Sequence variants of a minibinder against a Burkholderia ASCH domain-containing protein

The target is an ASCH domain-containing protein from Burkholderia.

Target sequence: MPRFALSIVKPAVDDIVAGHKRVEIRSWAPPALPLRDLVLVQNTIFLRQDGQEDPDGIALALVDVVGIHDWTPDEARAQGKSWCAGYVCWELANVRAIDPPFPCVARRGIYALADGSGKVS

Starting binder: SILEDVRRDMNAASTAEDVGQALVKFGSDTMAESGDDREFLQAFDLKVKGEELEKRSPAFVQKVVNAVEDNPGASEDEIIIILATVLSQ

All structures and binding outcomes here are computed predictions, with no experimental measurements behind them.

1. The F44->W variant is predicted to bind more tightly than the incumbent, here the starting binder. F44, on binder helix 3, lies against target S82 and C84. Tryptophan stays on S82 and adds a hydrogen bond to the backbone of target W83. Its indole NH, a donor that phenylalanine lacks, plausibly explains the gain. W44 carries forward.

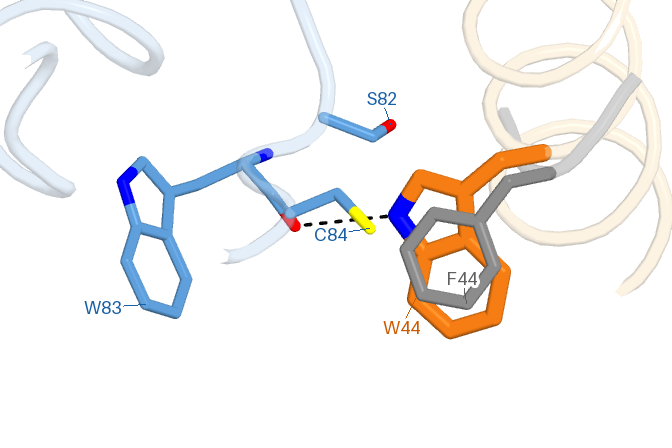
F44->W beside target S82, W83 and C84, with the old side chain gray, the new one orange and target residues blue. Dashes in these pictures mark polar contacts in a single prediction; the text goes by what most predictions agree on, which may be fewer bonds.

2. Versus the incumbent, R38->Q is predicted to be a far stronger binder. R38, on binder helix 3, rests against target F46 and R26, putting like charges close together. Glutamine keeps both neighbors, contacts target I8 and V9, and hydrogen bonds to the V9 backbone. Relief of repulsion and a better fit against that strand probably both help. Q38 is kept.

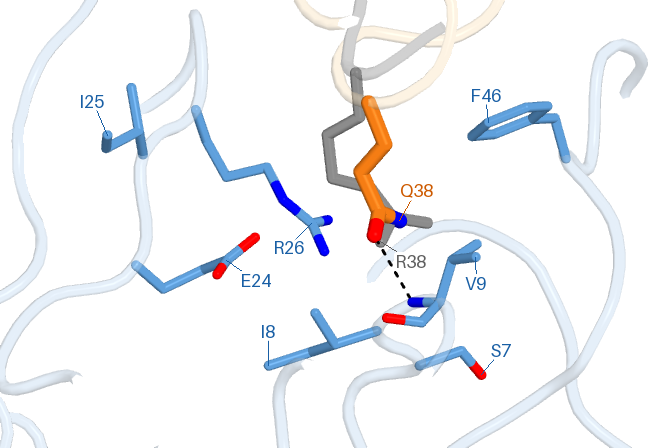
R38->Q with target I8, V9, E24, R26 and F46.

3. With D37->T, Q38->Y, E39->W and V48->H, predicted binding falls far below the incumbent's. Binder Y38 retains target R26 but gives up the hydrogen bond to target V9. Binder T37 loses the bond to the backbone of target S27, W39 cannot form a salt bridge with target R48, and H48 only grazes target S82. Lost polar pairing is a likely cause, though no single edit can be blamed.

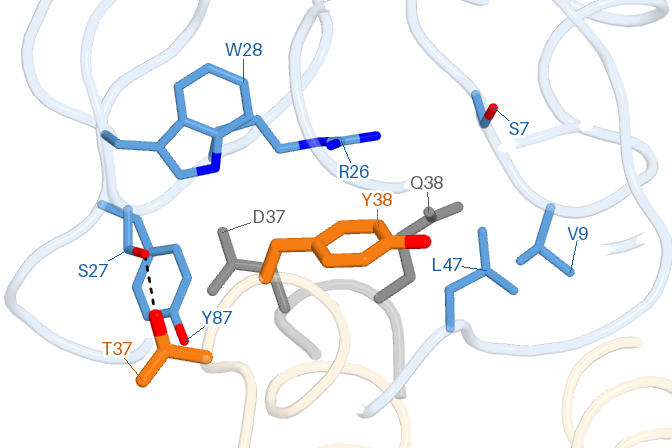
Q38->Y and D37->T near target V9, R26, S27 and Y87, with the old binder laid onto the new pose.

4. For D36->S, Q38->E, E39->D and W44->F together, the predicted effect on binding is favorable. Binder E38 keeps glutamine's contacts and adds a salt bridge to target R26, despite sitting near target E24. Binder D39 still pairs with target R48, loop residue S36 makes only light contact, and F44 gives up the bond to target W83. The new salt bridge is a tempting explanation, but it is not isolated, and the gain does not show that phenylalanine beats tryptophan. All four edits carry forward.

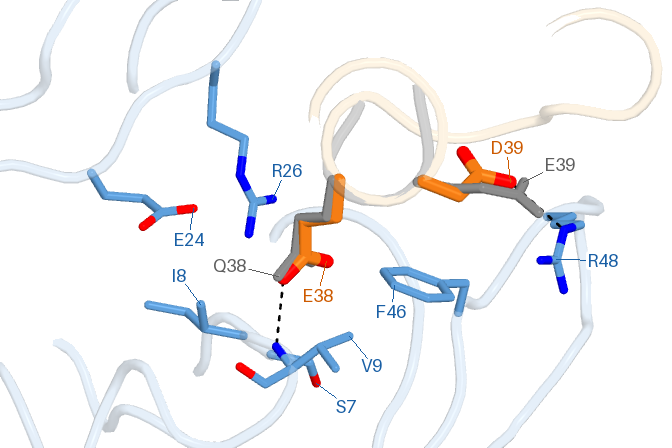
Q38->E and E39->D with target V9, E24, R26, F46 and R48.

5. The L41->W variant is expected to bind far less tightly than the incumbent. L41, on binder helix 3, nestles against target W71 and Y87. The variant cannot be placed reliably on the target, so its contacts are unknown. The indole may simply be too large for this spot.

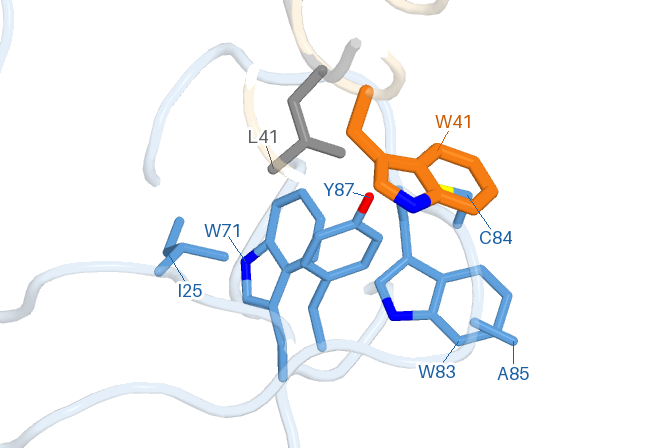
L41->W laid onto the earlier design's pose, near target I25, W71, W83 and Y87.

6. Against the incumbent, the variant with E33->D, S36->L, L41->V and V48->T is modelled as a far weaker binder. Binder V41 keeps target Y87 but no longer reaches target W71, and binder E38 loses its packing against target V9. Binder D33 gains a salt bridge to target R48, while L36 stays peripheral and T48 stays on target S82. Underfilling the aromatic site may matter, although the other edits confound that reading.

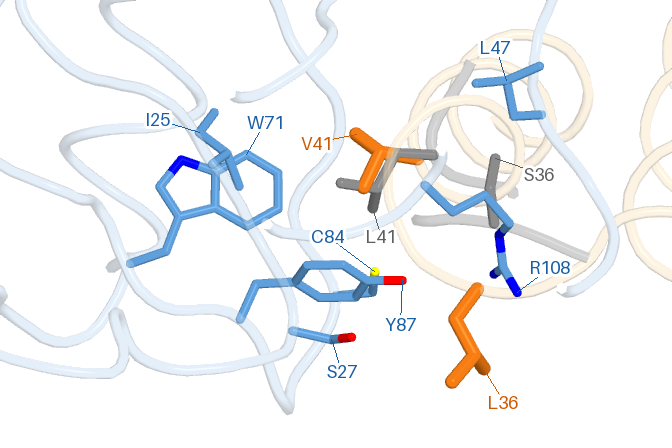
L41->V and S36->L with target S27, W71, Y87 and R108.

7. The I81->Y variant underperforms the incumbent in predicted binding. I81, on binder helix 5, contacts target V9, K10 and F46, whereas tyrosine rests on target P11 instead. The long, flat ring seems a poorer match for this patch than a compact aliphatic group.

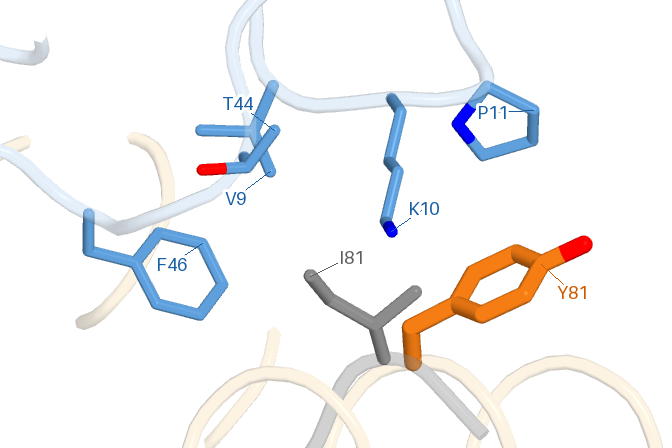
I81->Y with target V9, K10, P11 and F46.

8. For E33->N, the computed effect on binding is neutral. Either side chain, on binder helix 2, only brushes target R48, so removing the charge probably costs little. The incumbent stays, with E33.

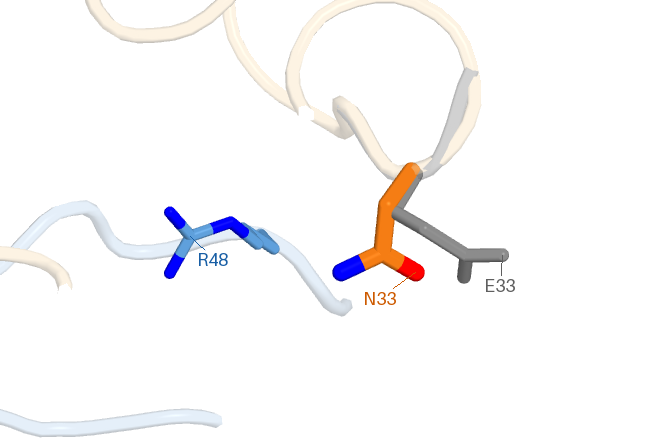
E33->N beside target R48.

9. The variant with S36->Q, E38->L, V48->N and I81->E is predicted to bind much less tightly than the incumbent. Binder L38 has neither the salt bridge to target R26 nor the hydrogen bond to target V9, and binder E81 finds no stable partner. The binder shifts, and its G35 loses a backbone bond to target R108. Binder Q36 remains marginal, and a new bond from N48 to target S82 apparently cannot offset the combined losses.

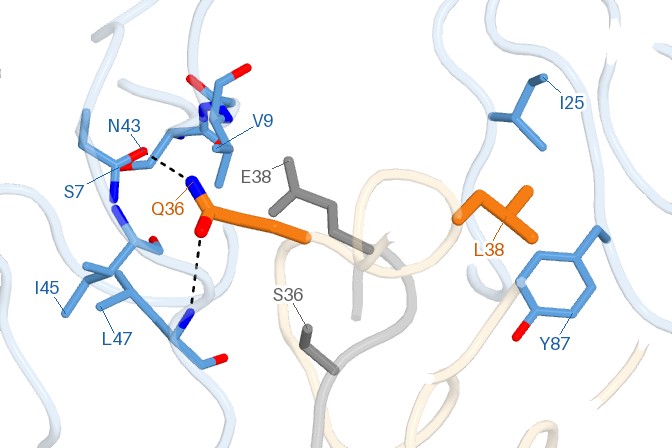
E38->L and S36->Q with target I8, V9, I25 and L47.

10. Versus the incumbent, D77->W is expected to be a far weaker binder. D77, on binder helix 5, hydrogen bonds to the backbone of target F46 and forms a salt bridge with target R48. Tryptophan trades these for a bond to the backbone of target T44, and binder I81 loses its packing. Binder E76 picks up R48, but that seems a poor substitute for a small acid serving both backbone and charge.

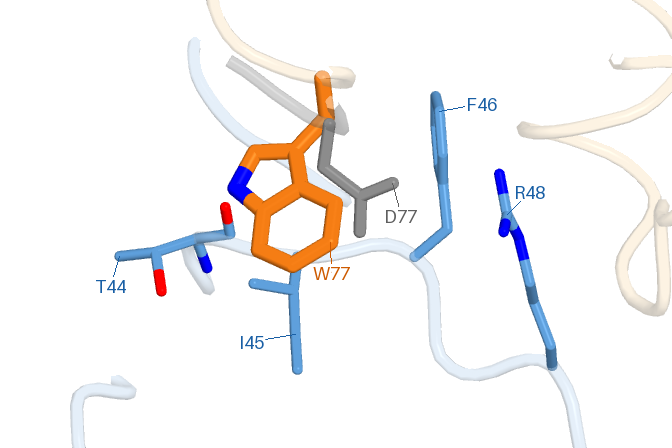
D77->W with target T44, I45, F46 and R48.

11. The I80->Q variant's computed binding falls far short of the incumbent's. I80, on binder helix 5, leans on target F46. No dependable placement emerges for the variant, so contacts cannot explain the drop, though a polar amide is presumably a poor cover for that phenyl ring.

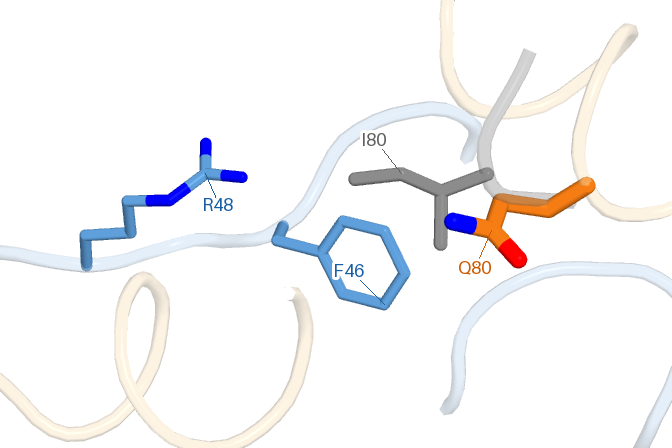
I80->Q laid onto the earlier design's pose, beside target F46 and R48.

12. For D39->A, D45->E, D77->A and I81->V, the predicted effect is strongly unfavorable. Both alanines still touch target F46 but give up their salt bridges to target R48, and binder A77 also loses the bond to the F46 backbone. Binder V81 makes only slight contact, while E45 preserves the hydrogen bonding to target S82. Stripping acids from around R48 plausibly contributes, even though binder E76 again steps in.

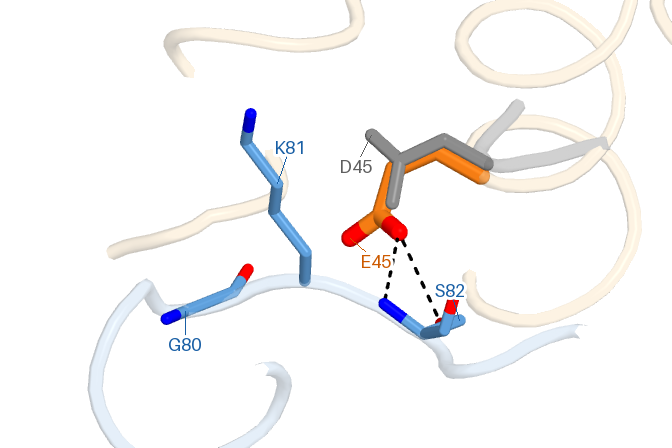
D45->E with target G80, K81 and S82.

13. The variant with F44->Y, D45->W, V48->H and I80->V is modelled to bind far less tightly than the incumbent. Binder F44, D45 and V48 normally gather around target S82, with D45 supplying hydrogen bonds, while binder I80 meets target F46. The new complex is too uncertain to read. Crowding at the S82 loop and thinner packing on F46 are both possible.

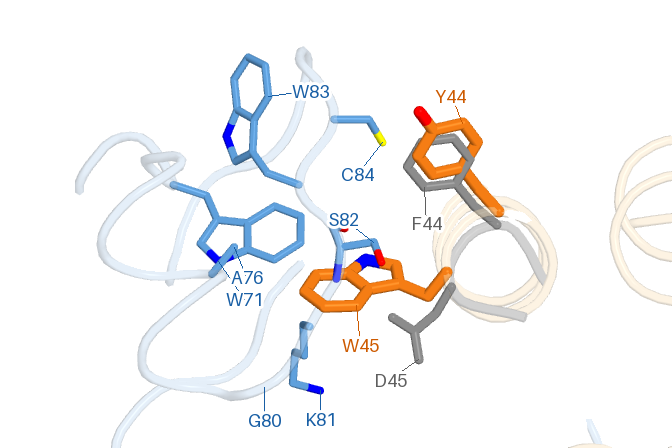
F44->Y and D45->W laid onto the earlier design's pose, near target K81, S82, W83 and C84.

14. Compared with the incumbent, V48->E is predicted to be about an equally good binder. Glutamate on binder helix 3 lies against target S82 just as valine does, suggesting that this position can take a charge without profiting from it. V48 is retained.

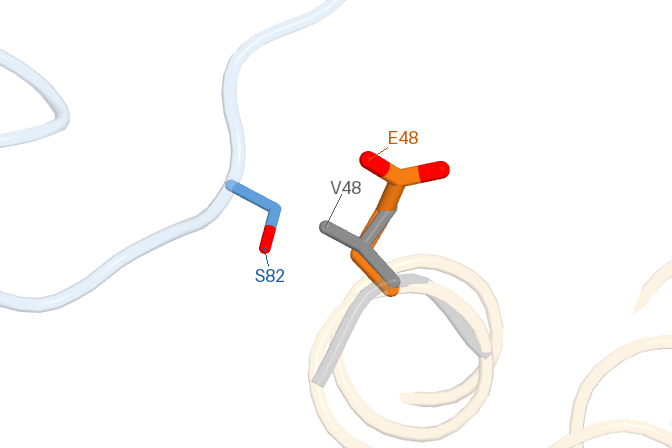
V48->E beside target S82.

15. With G35->D, D39->E, F44->Q and V48->S, predicted binding trails the incumbent's. Binder Q44 and S48 hydrogen bond to target S82, but the unedited binder D45 loses its hold on that serine. Binder D35 keeps the backbone bond to target R108, and E39 keeps the salt bridge to target R48. The new polar groups may displace an existing interaction instead of adding to it.

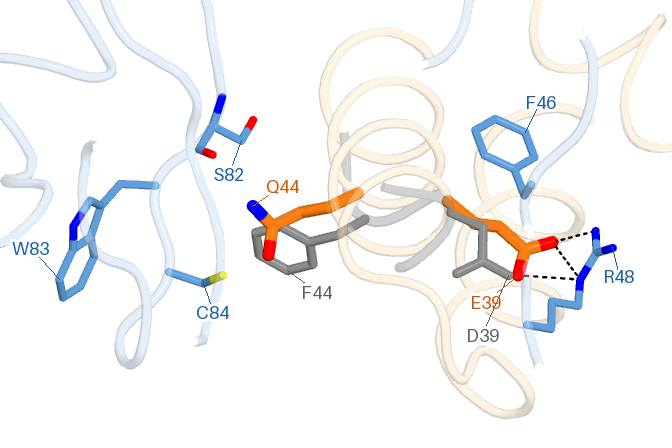
F44->Q and D39->E with target F46, R48, S82 and C84.

16. For E33->Q, L41->F, D77->I and I81->T, the computed effect is strongly unfavorable. Binder I77 packs broadly but lacks aspartate's polar bonds to target F46 and R48, and binder T81 moves to target P11. Binder Q33 stays peripheral, F41 adds contact with target K81, and binder E76 and E78 gain salt bridges to target R48 and K10, respectively. These additions apparently fail to compensate, though the edits cannot be separated.

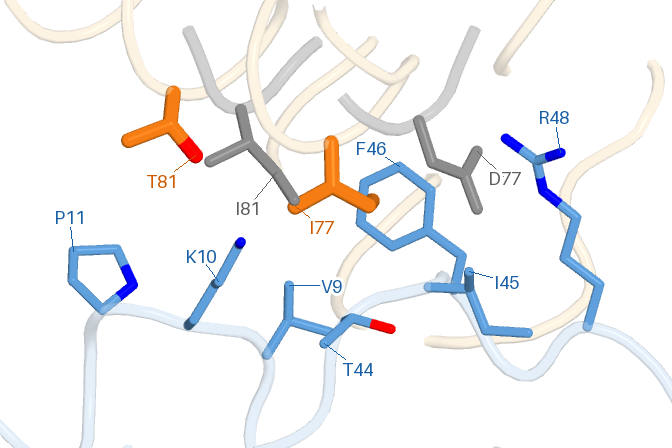
D77->I and I81->T with target V9, K10, P11, F46 and R48.

The best design overall is variant 4, predicted to bind far more tightly than the start. Its net edits are D36->S, R38->E and E39->D.

Final binder: SILEDVRRDMNAASTAEDVGQALVKFGSDTMAESGSDEDFLQAFDLKVKGEELEKRSPAFVQKVVNAVEDNPGASEDEIIIILATVLSQ

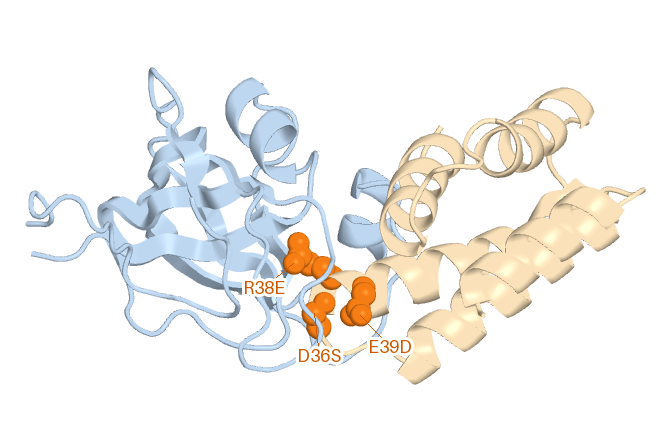
The final complex, with the target pale blue, the binder pale orange and side chains that differ from the start as orange spheres.

Against this target, the predictions favor acidic side chains combined with snug hydrophobic packing from binder helices 3 and 5. At binder position 38, glutamine or glutamate can reach the backbone of target V9, and glutamate also complements target R26. The favored design pairs binder D39 and D77 with target R48, binder D37 with target S27, and binder D45 with target S82, although of these acids only D77 is edited alone.

For packing, the predictions favor mid-sized aliphatic residues: binder L41 against target W71 and Y87, I80 against target F46, and I81 against target V9, K10 and F46. An aromatic suits binder position 44, with tryptophan ahead of phenylalanine in the direct comparison, while binder positions 33 and 48 show some tolerance. On the binder, avoid a positive charge at 38, bulky rings at 41, 77 or 81, and a polar side chain at 80.